Side-chain swaps in a minibinder against an anti-sigma factor antagonist

The target was an anti-sigma factor antagonist from Amycolatopsis.

Target sequence: MAAAGSRILMHDGRMAAPSDRPQAEPPPAHAMTVSAEHRGRDVVLTATGELDVATLPKLRGLIRLALVDRPRLLVLDLSELRFISSSGLGLLAGTHREAAPAELRVVAGTAVRRVMAFTDLLEFLNVYSTMEEALTDAG

Starting binder, the first template: SSPWSRAVRGVQKLAANPYDPDNVMEALKQIIEFARSEGDLETAEALEKALEKFANGEITKKELAESIEPYAEKTENKRLAFLIEIFHASL

Structure prediction before any mutation:
């Protein structure tokens, strides 16, 4: 038993107990994360997890933020996205219409492209199979 | 780098890993600096008090989100509102 031995060592400065400070958490199983990479005049946003009504505000906000400085390209890498809802598809369509002067390019894996194929989005959006293709297309 | 650029990068880093509390605190610090640079001292002061409480363990991440959410609507600075909104949505 080491309950007494678990005491926080104190000196002139107070040292917070572990439970008093915010600590890293494991990600939830269905979390969406979005990373950004700036490549000169281009911005790449990479989303993983699920895009639905609950997570849509996060991605929408980051898209709007990326477009404020008027990049040449905005590339949305959705190749690792496990799920996309109708509201997520709407966000992509709306972004395409509103991105100017930026060009929106979308990298999508087979599952997301299959969902897009049930709509007009594959022909409406600039969709690529790989990030390399999205970045190297002269347009 | 500008206060805007630093706040954007802080929010982007938070969005990539919101589960590390250091990313929460750093993003908020950069938003506070941007608010000050834009002259919105009311928002800056409110967010700084919330940051201090979070850093001291007085409030949770959820409580932090709730305390800052009104400032996205309250500020007249559109860029600051965007940053607060995205910060909130990333938590």
């Amino acid at each position: 038993m080491a309950a007494a031995g678990s005491r926080i060592l104190m000196h002139d400065g107070r040292m917070a107990a572990p439970s008093d400070r915010p600590q890293a958490e494991p990600p939830p199983a269905h979390a969406m994360t979005v990373s950004a990479e700036h490549r000169g005049r281009d911005v790449v946003l990479t989303a993983t997890g699920e895009l639905d009504v609950a997570t849509l505000p996060k991605l929408r906000g980051l898209i709007r933020l990326a477009l404020v400085d008027r990049p040449r390209l905005l590339v949305l890498d959705l190749s690792e996205l496990r799920f996309i809802s109708s509201s997520g598809l709407g966000l992509l369509a709306g972004t395409h219409r509103e991105a100017a002067p930026a060009e929106l390019r979308v990298v999508a894996g087979t599952a997301v492209r299959r969902v897009m194929a049930f709509t007009d989005l594959l022909e409406f959006l600039n969709v690529y199979s790989t990030m390399e293709e999205a970045l190297t297309d002269a347009g | 780098s500008s206060p805007w650029s630093r706040a954007v990068r802080g929010v982007q880093k938070l969005a990539a890993n919101p589960y590390d509390p250091d990313n929460v605190m750093e993003a908020l610090k950069q938003i506070i600096e941007f608010a000050r640079s834009e002259g919105d001292l009311e928002t800056a002061e409110a967010l700084e008090k919330a940051l201090e409480k979070f850093a001291n363990g007085e409030i949770t991440k959820k409580e932090l989100a709730e305390s800052i959410e009104p400032y996205a609507e309250k500020t007249e600075n559109k860029r600051l509102a965007f940053l607060i909104e995205i910060f909130h949505a990333s938590l």

Every structure, and every judgment of whether a swap raised, lowered or preserved binding, was computed rather than measured.

1. The first mutant carried Trp4Tyr/Gln12Val in binder helix 1. Trp4 had rested on target Leu65 and Val68 and hydrogen-bonded to Asp69, while Gln12 had touched target Ala36 and hydrogen-bonded to His38. Following these swaps, the complex showed severely impaired predicted binding, and the template stood. The mutant could not be placed reliably on the target. Both shorter side chains may have missed their partners, but neither swap was tested alone.

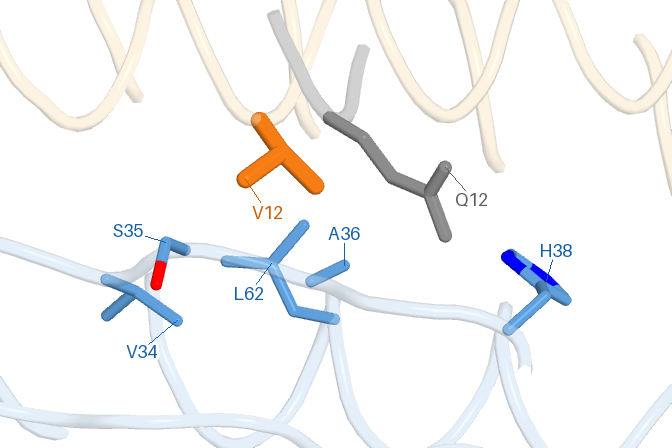
Gln12Val near target Ala36 and His38, with the old side chain gray, the new one orange and target residues blue. Dashes in these pictures mark polar contacts in a single prediction; some don't hold up in repeat predictions, and the text doesn't count them.

2. Phe54Tyr/His88Ile changed a helix 3 residue lying against target Pro22 and a helix 5 residue with no persistent partner. Relative to the template, the pair made a better predicted binder and was carried forward. Tyr54 still met Pro22, Ile88 remained unengaged, and binder Val11 reached target Leu65. These contacts did not reveal which swap helped.

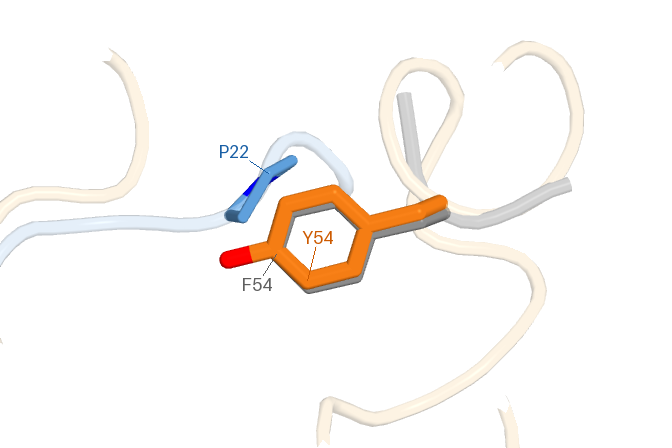
Phe54Tyr beside target Pro22.

3. Phe82Leu replaced a helix 5 ring that had covered target Arg64, Leu65 and Val68. With this swap, computed binding came out far stronger, and the mutant became the template. Leu82 touched target Gly61, Arg64 and Leu65. Binder Glu85 gained a salt bridge to target Arg64 and binder Ala89 reached target Lys58, although the Val11 contact disappeared. The smaller hydrophobic side chain probably let helix 5 settle better against the target helix.

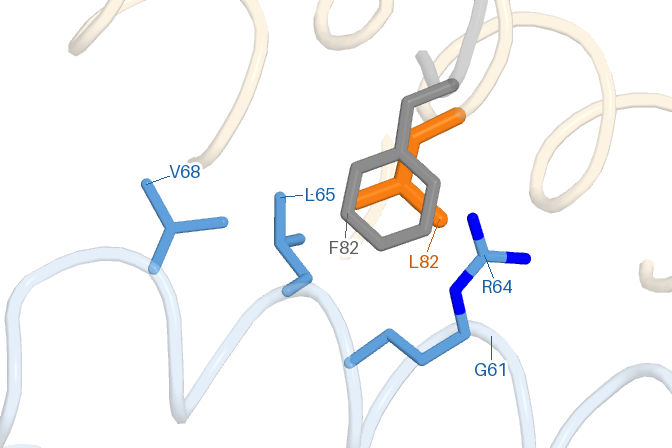
Phe82Leu with target Gly61, Arg64, Leu65 and Val68.

4. Ala15Gly trimmed a helix 1 residue that touched target Leu62 and hydrogen-bonded through its backbone to Val34 and Lys58. What this did to predicted binding was leave it essentially as it was, so Ala15 stayed. Glycine lost the Leu62 contact but kept both bonds, and binder Trp4 and Arg79 engaged target Asp69. The methyl group appeared dispensable.

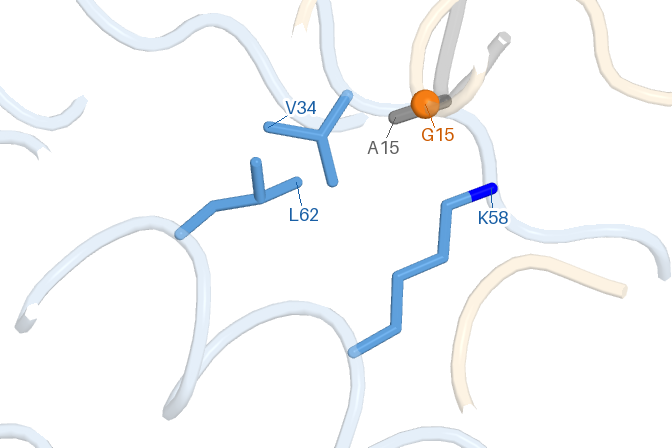
Ala15Gly with target Val34, Lys58 and Leu62.

5. Ala89Gly removed a helix 5 methyl group lying against target Pro57 and Lys58. Following the swap, the complex showed impaired modelled binding, and Ala89 was retained. Gly89 held neither contact, and binder Ala15 lost its backbone bond to target Val34, despite added contacts at binder Trp4 and Gln12. Lost packing and glycine's low helix propensity were both plausible causes.

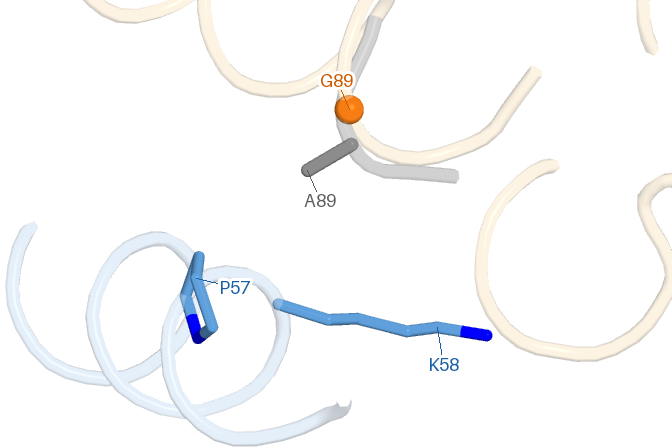
Ala89Gly with target Pro57 and Lys58.

6. Asn56Met altered a helix 3 residue that only grazed target Met10, Ala16 and Asp20. Relative to the template, it made an equivalent predicted binder and was not kept. Met56 lay against target Met10 and His11, and binder Ala15 against target Lys58. The target's N-terminal stretch may have been too mobile to reward extra packing.

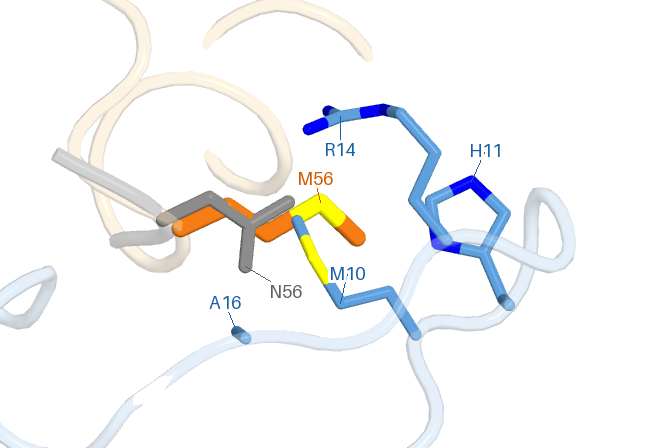
Asn56Met with target Met10, His11, Arg14 and Ala16.

7. Ala16Lys/Ile31Val altered helices 1 and 2. Binder Ala16 had touched target Ser35 and shared a backbone hydrogen bond with Val34, whereas Ile31 had no regular partner. With both swaps, expected binding came out about equal, leaving the template in place. Lys16 preserved alanine's contacts, Val31 made none, and binder Ala15 leaned on target Lys58. Position 16 probably tolerated lysine because its bond used the backbone.

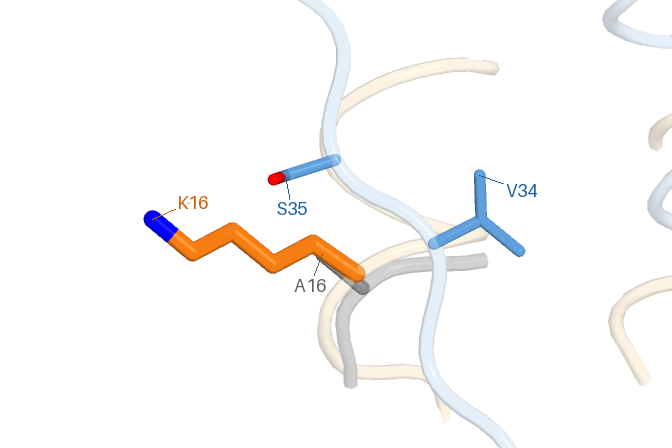
Ala16Lys with target Val34 and Ser35.

8. Pro21Glu replaced a helix 2 residue nestled against target Pro22, Gln23 and Ala24. Its predicted effect was to leave binding much as it was, and it was set aside. Glu21 lost those contacts and the binder repositioned, with Tyr19 trading target Glu25 for His30 and binder Ala15 losing its bond to target Lys58. This particular grip on the target loop seemed optional.

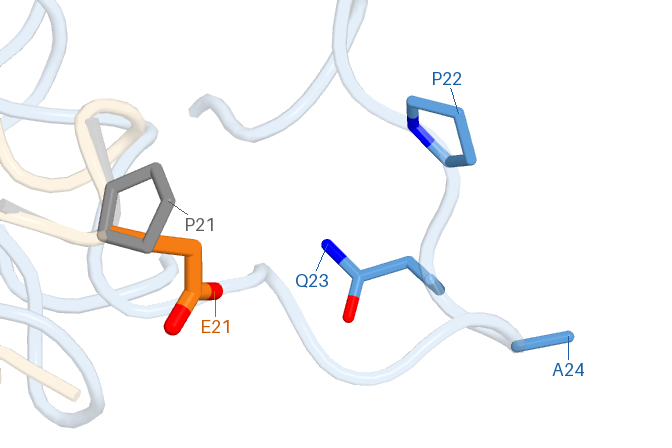
Pro21Glu with target Pro22, Gln23 and Ala24.

9. Leu83Asp put a charge at a helix 5 position that just brushed target Leu65. Following this swap, the complex showed impaired computed binding, so Leu83 remained. Asp83 brushed Leu65 too, and binder Ala15 added packing against target Lys58, so the contacts did not explain the loss. Aspartate may have destabilized the helix or been costly to bury near hydrophobic neighbours.

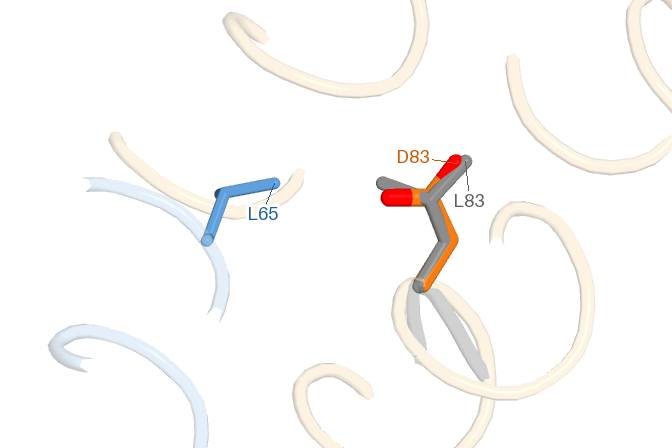
Leu83Asp beside target Leu65.

10. Tyr54Ile removed the helix 3 ring resting on target Pro22. Relative to the template, the mutant was a comparable predicted binder, and Tyr54 stayed. The binder sat differently, with Ile54 skimming target Gly5, while binder Tyr19 and Pro21 released target Glu25 and Pro22, respectively. An aromatic ring was apparently not required here.

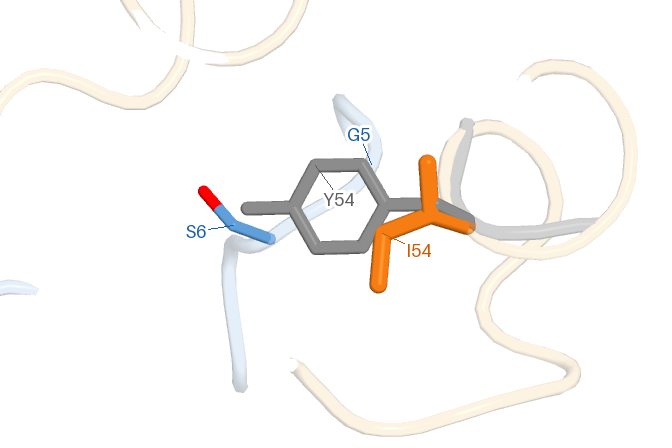
Tyr54Ile near target Gly5 and Ser6, with the old binder laid onto the new pose.

11. Glu58Ile changed a binder loop residue that had no lasting hold on the target. With it, modelled binding came out about equal to the template's, and it was not adopted. Ile58 reached target Met10, which again suggested that hydrophobic contact with that stretch was worth little.

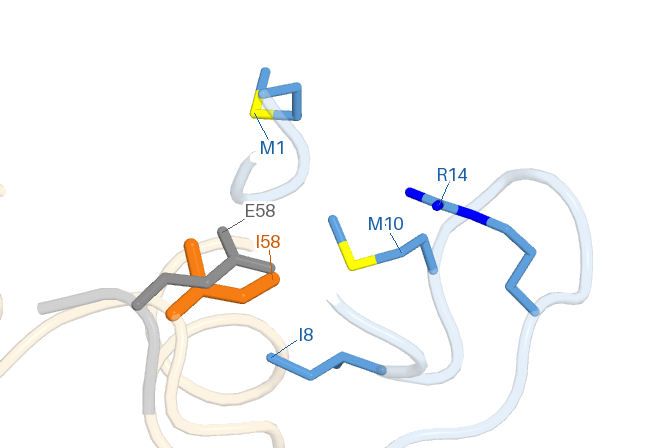
Glu58Ile with target Met1, Ile8, Met10 and Arg14.

12. Gly57Lys/Arg79Tyr changed a loop residue lightly touching target Asp20 and Pro22 and a helix 5 residue grazing target Val68. What the pair did to predicted binding was leave it roughly as it was, and neither swap was kept. Lys57 found no partner, while Tyr79 settled on Val68. Binder Tyr19 and Pro21 lost target Glu25 and Gln23, respectively. The changes may have been individually minor or may have cancelled out.

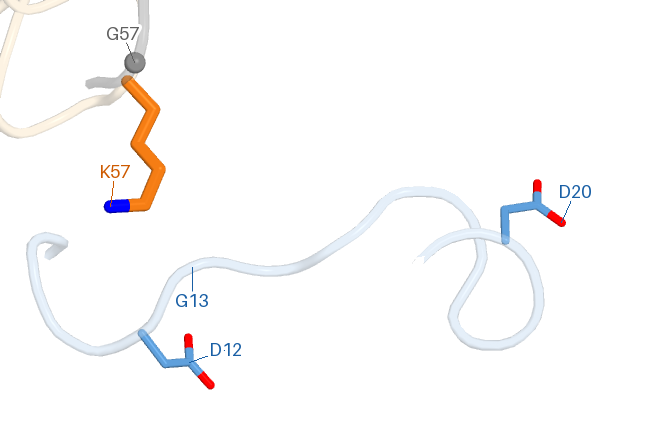
Gly57Lys with target Asp12, Gly13 and Asp20.

13. Lys61Glu/Leu82Gly reversed a helix 4 charge paired with target Glu25 and removed the helix 5 side chain contacting target Gly61, Arg64 and Leu65. Following these swaps, the complex showed greatly impaired predicted binding, and the template stood. Neither new residue engaged the target. The binder moved, its Pro18 and Tyr19 meeting target His30 and its Ala15 losing the Leu62 contact and Lys58 hydrogen bond. A hydrophobic gap, a less stable helix and charge repulsion could all have contributed, but the swaps were not separated.

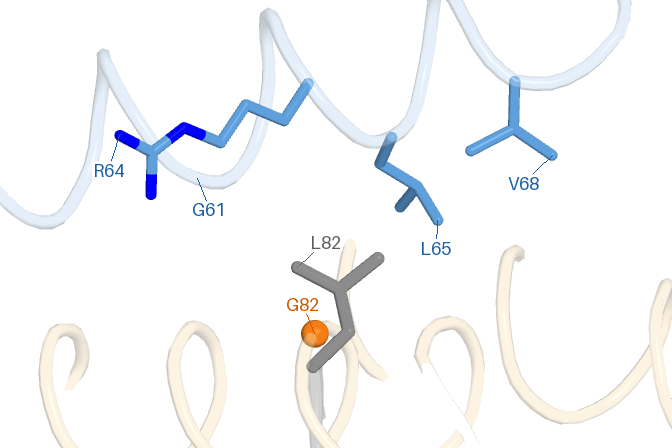
Leu82Gly with target Gly61, Arg64, Leu65 and Val68.

14. Gly57Ala added a methyl group to the loop residue skimming target Asp20 and Pro22. Relative to the template, it made an equivalent binder in the computation, so glycine remained. Ala57 rested against target Arg21, a contact probably too peripheral to matter.

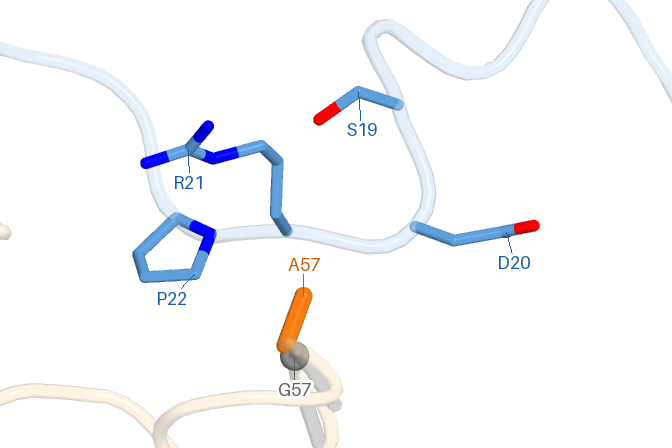
Gly57Ala with target Ser19, Asp20, Arg21 and Pro22.

15. Ile86Thr placed a smaller, more polar residue where helix 5 met target Gly61, Leu62 and Leu65. With this swap, predicted binding came out stronger, and the mutant became the template. Thr86 kept the same partners. Binder Trp4 hydrogen-bonded to target Asp69 and binder Arg9 engaged target His38, while binder Val8 left Leu65. As at position 82, less bulk may have improved the fit, since threonine itself showed no new hydrogen bond to the target.

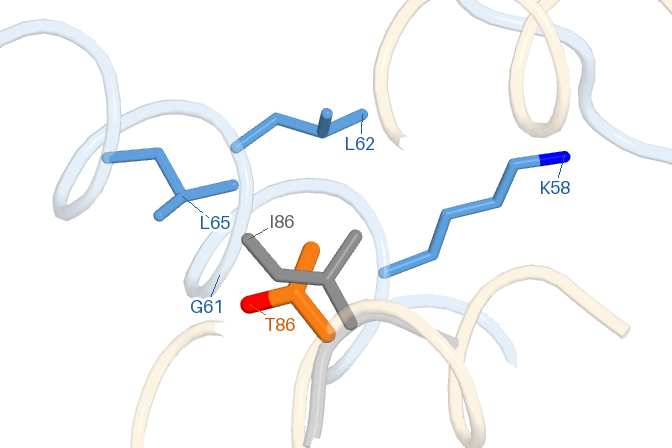
Ile86Thr with target Lys58, Gly61, Leu62 and Leu65.

16. Arg9Lys exchanged a helix 1 residue that lay against target His38 and hydrogen-bonded to it. Its computed effect was to leave binding about as it was, and Arg9 stayed. Lys9 kept the positive charge but no consistent contact, suggesting that arginine's hold on His38 contributed little.

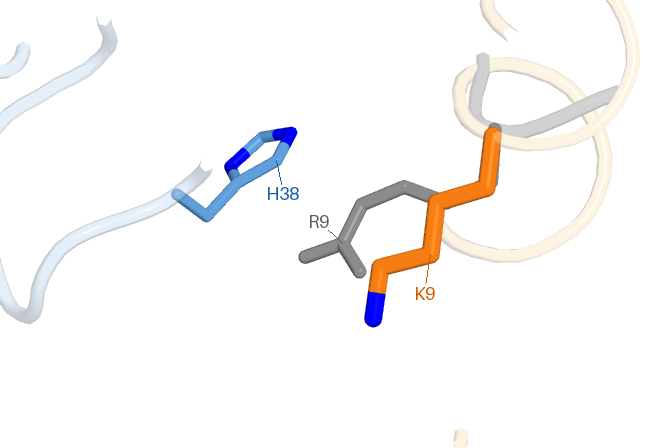
Arg9Lys beside target His38.

17. Ala15Trp put a large ring where helix 1 touched target Leu62 and hydrogen-bonded to Val34 and Lys58. Following the swap, the complex showed sharply impaired modelled binding, and alanine was retained. Trp15 contacted target Val34, Lys58, Leu59 and Leu62, but both backbone bonds vanished. Binder Arg79 and Thr86 also lost target Val68 and Leu62, respectively. Since glycine had been tolerated, the likely problem was bulk wedging the chains apart.

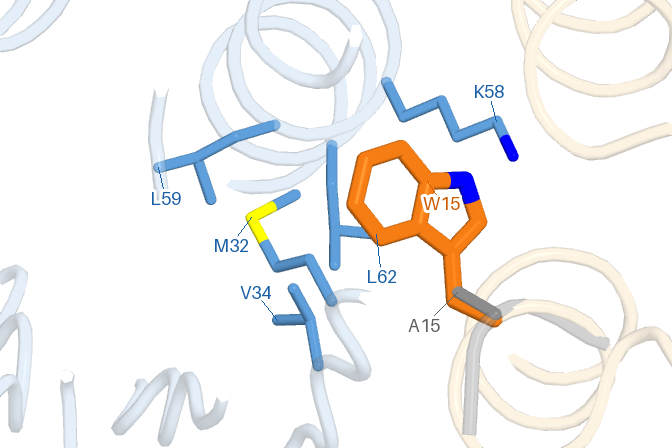
Ala15Trp with target Met32, Val34, Lys58, Leu59 and Leu62.

18. Gly57Ser gave a hydroxyl group to the loop residue that brushed target Asp20 and Pro22. Relative to the template, it made an equivalent predicted binder and was not carried forward. Ser57 lay against Asp20 and hydrogen-bonded to the target backbone at Asp20 and Arg21. These bonds may simply have replaced bonds to water.

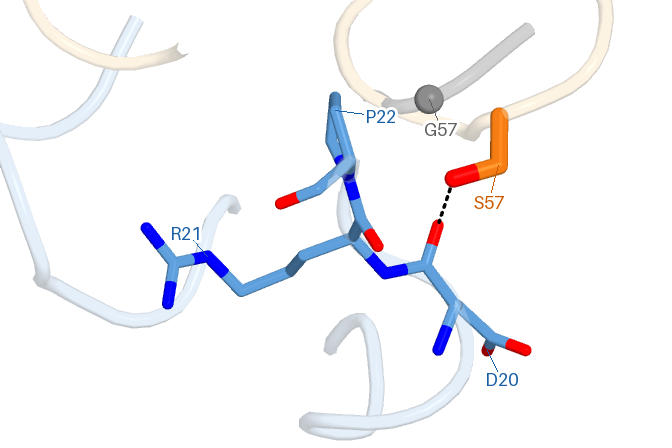
Gly57Ser with target Asp20, Arg21 and Pro22.

The best design was mutant 15, which carried Phe54Tyr/Phe82Leu/Ile86Thr/His88Ile. It was predicted to bind far better than the starting binder, and its interface was modelled with confidence.

Final sequence: SSPWSRAVRGVQKLAANPYDPDNVMEALKQIIEFARSEGDLETAEALEKALEKYANGEITKKELAESIEPYAEKTENKRLALLIETFIASL

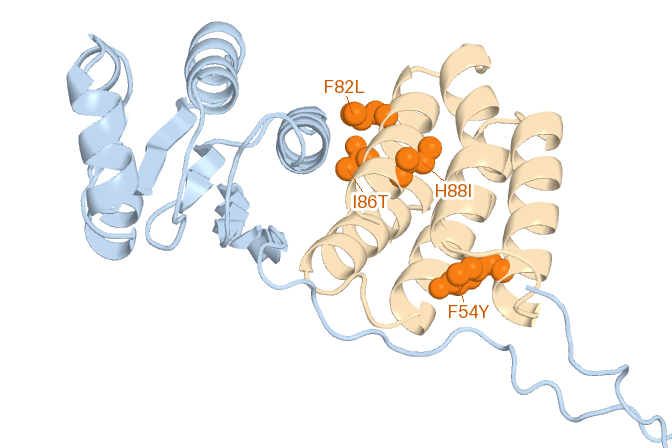
The whole final complex, with the target pale blue, the binder pale orange and side chains that differ from the start as orange spheres.

The predictions favored a close fit of binder helices 1 and 5 against the target's helical surface from Pro57 to Val68 and its strand from Val34 to His38. On helix 5 they favored modest side chains: leucine over phenylalanine at 82, threonine over isoleucine at 86, and alanine over glycine at 89, with Glu85 pairing with target Arg64. On helix 1 they favored a small residue at 15, which preserved the backbone bonds, and retaining the large aromatic Trp4 and polar Gln12, though these were tested only together. Tyr54 and Ile88 were likewise favored only as a pair.

The predictions counted against bulk at binder position 15, aspartate at 83, glycine at 89, and glycine at 82 combined with charge reversal at 61. They were largely indifferent to the single swaps at binder positions 9, 21 and 56 to 58, and extra contacts with the target's N-terminal stretch brought no predicted gain.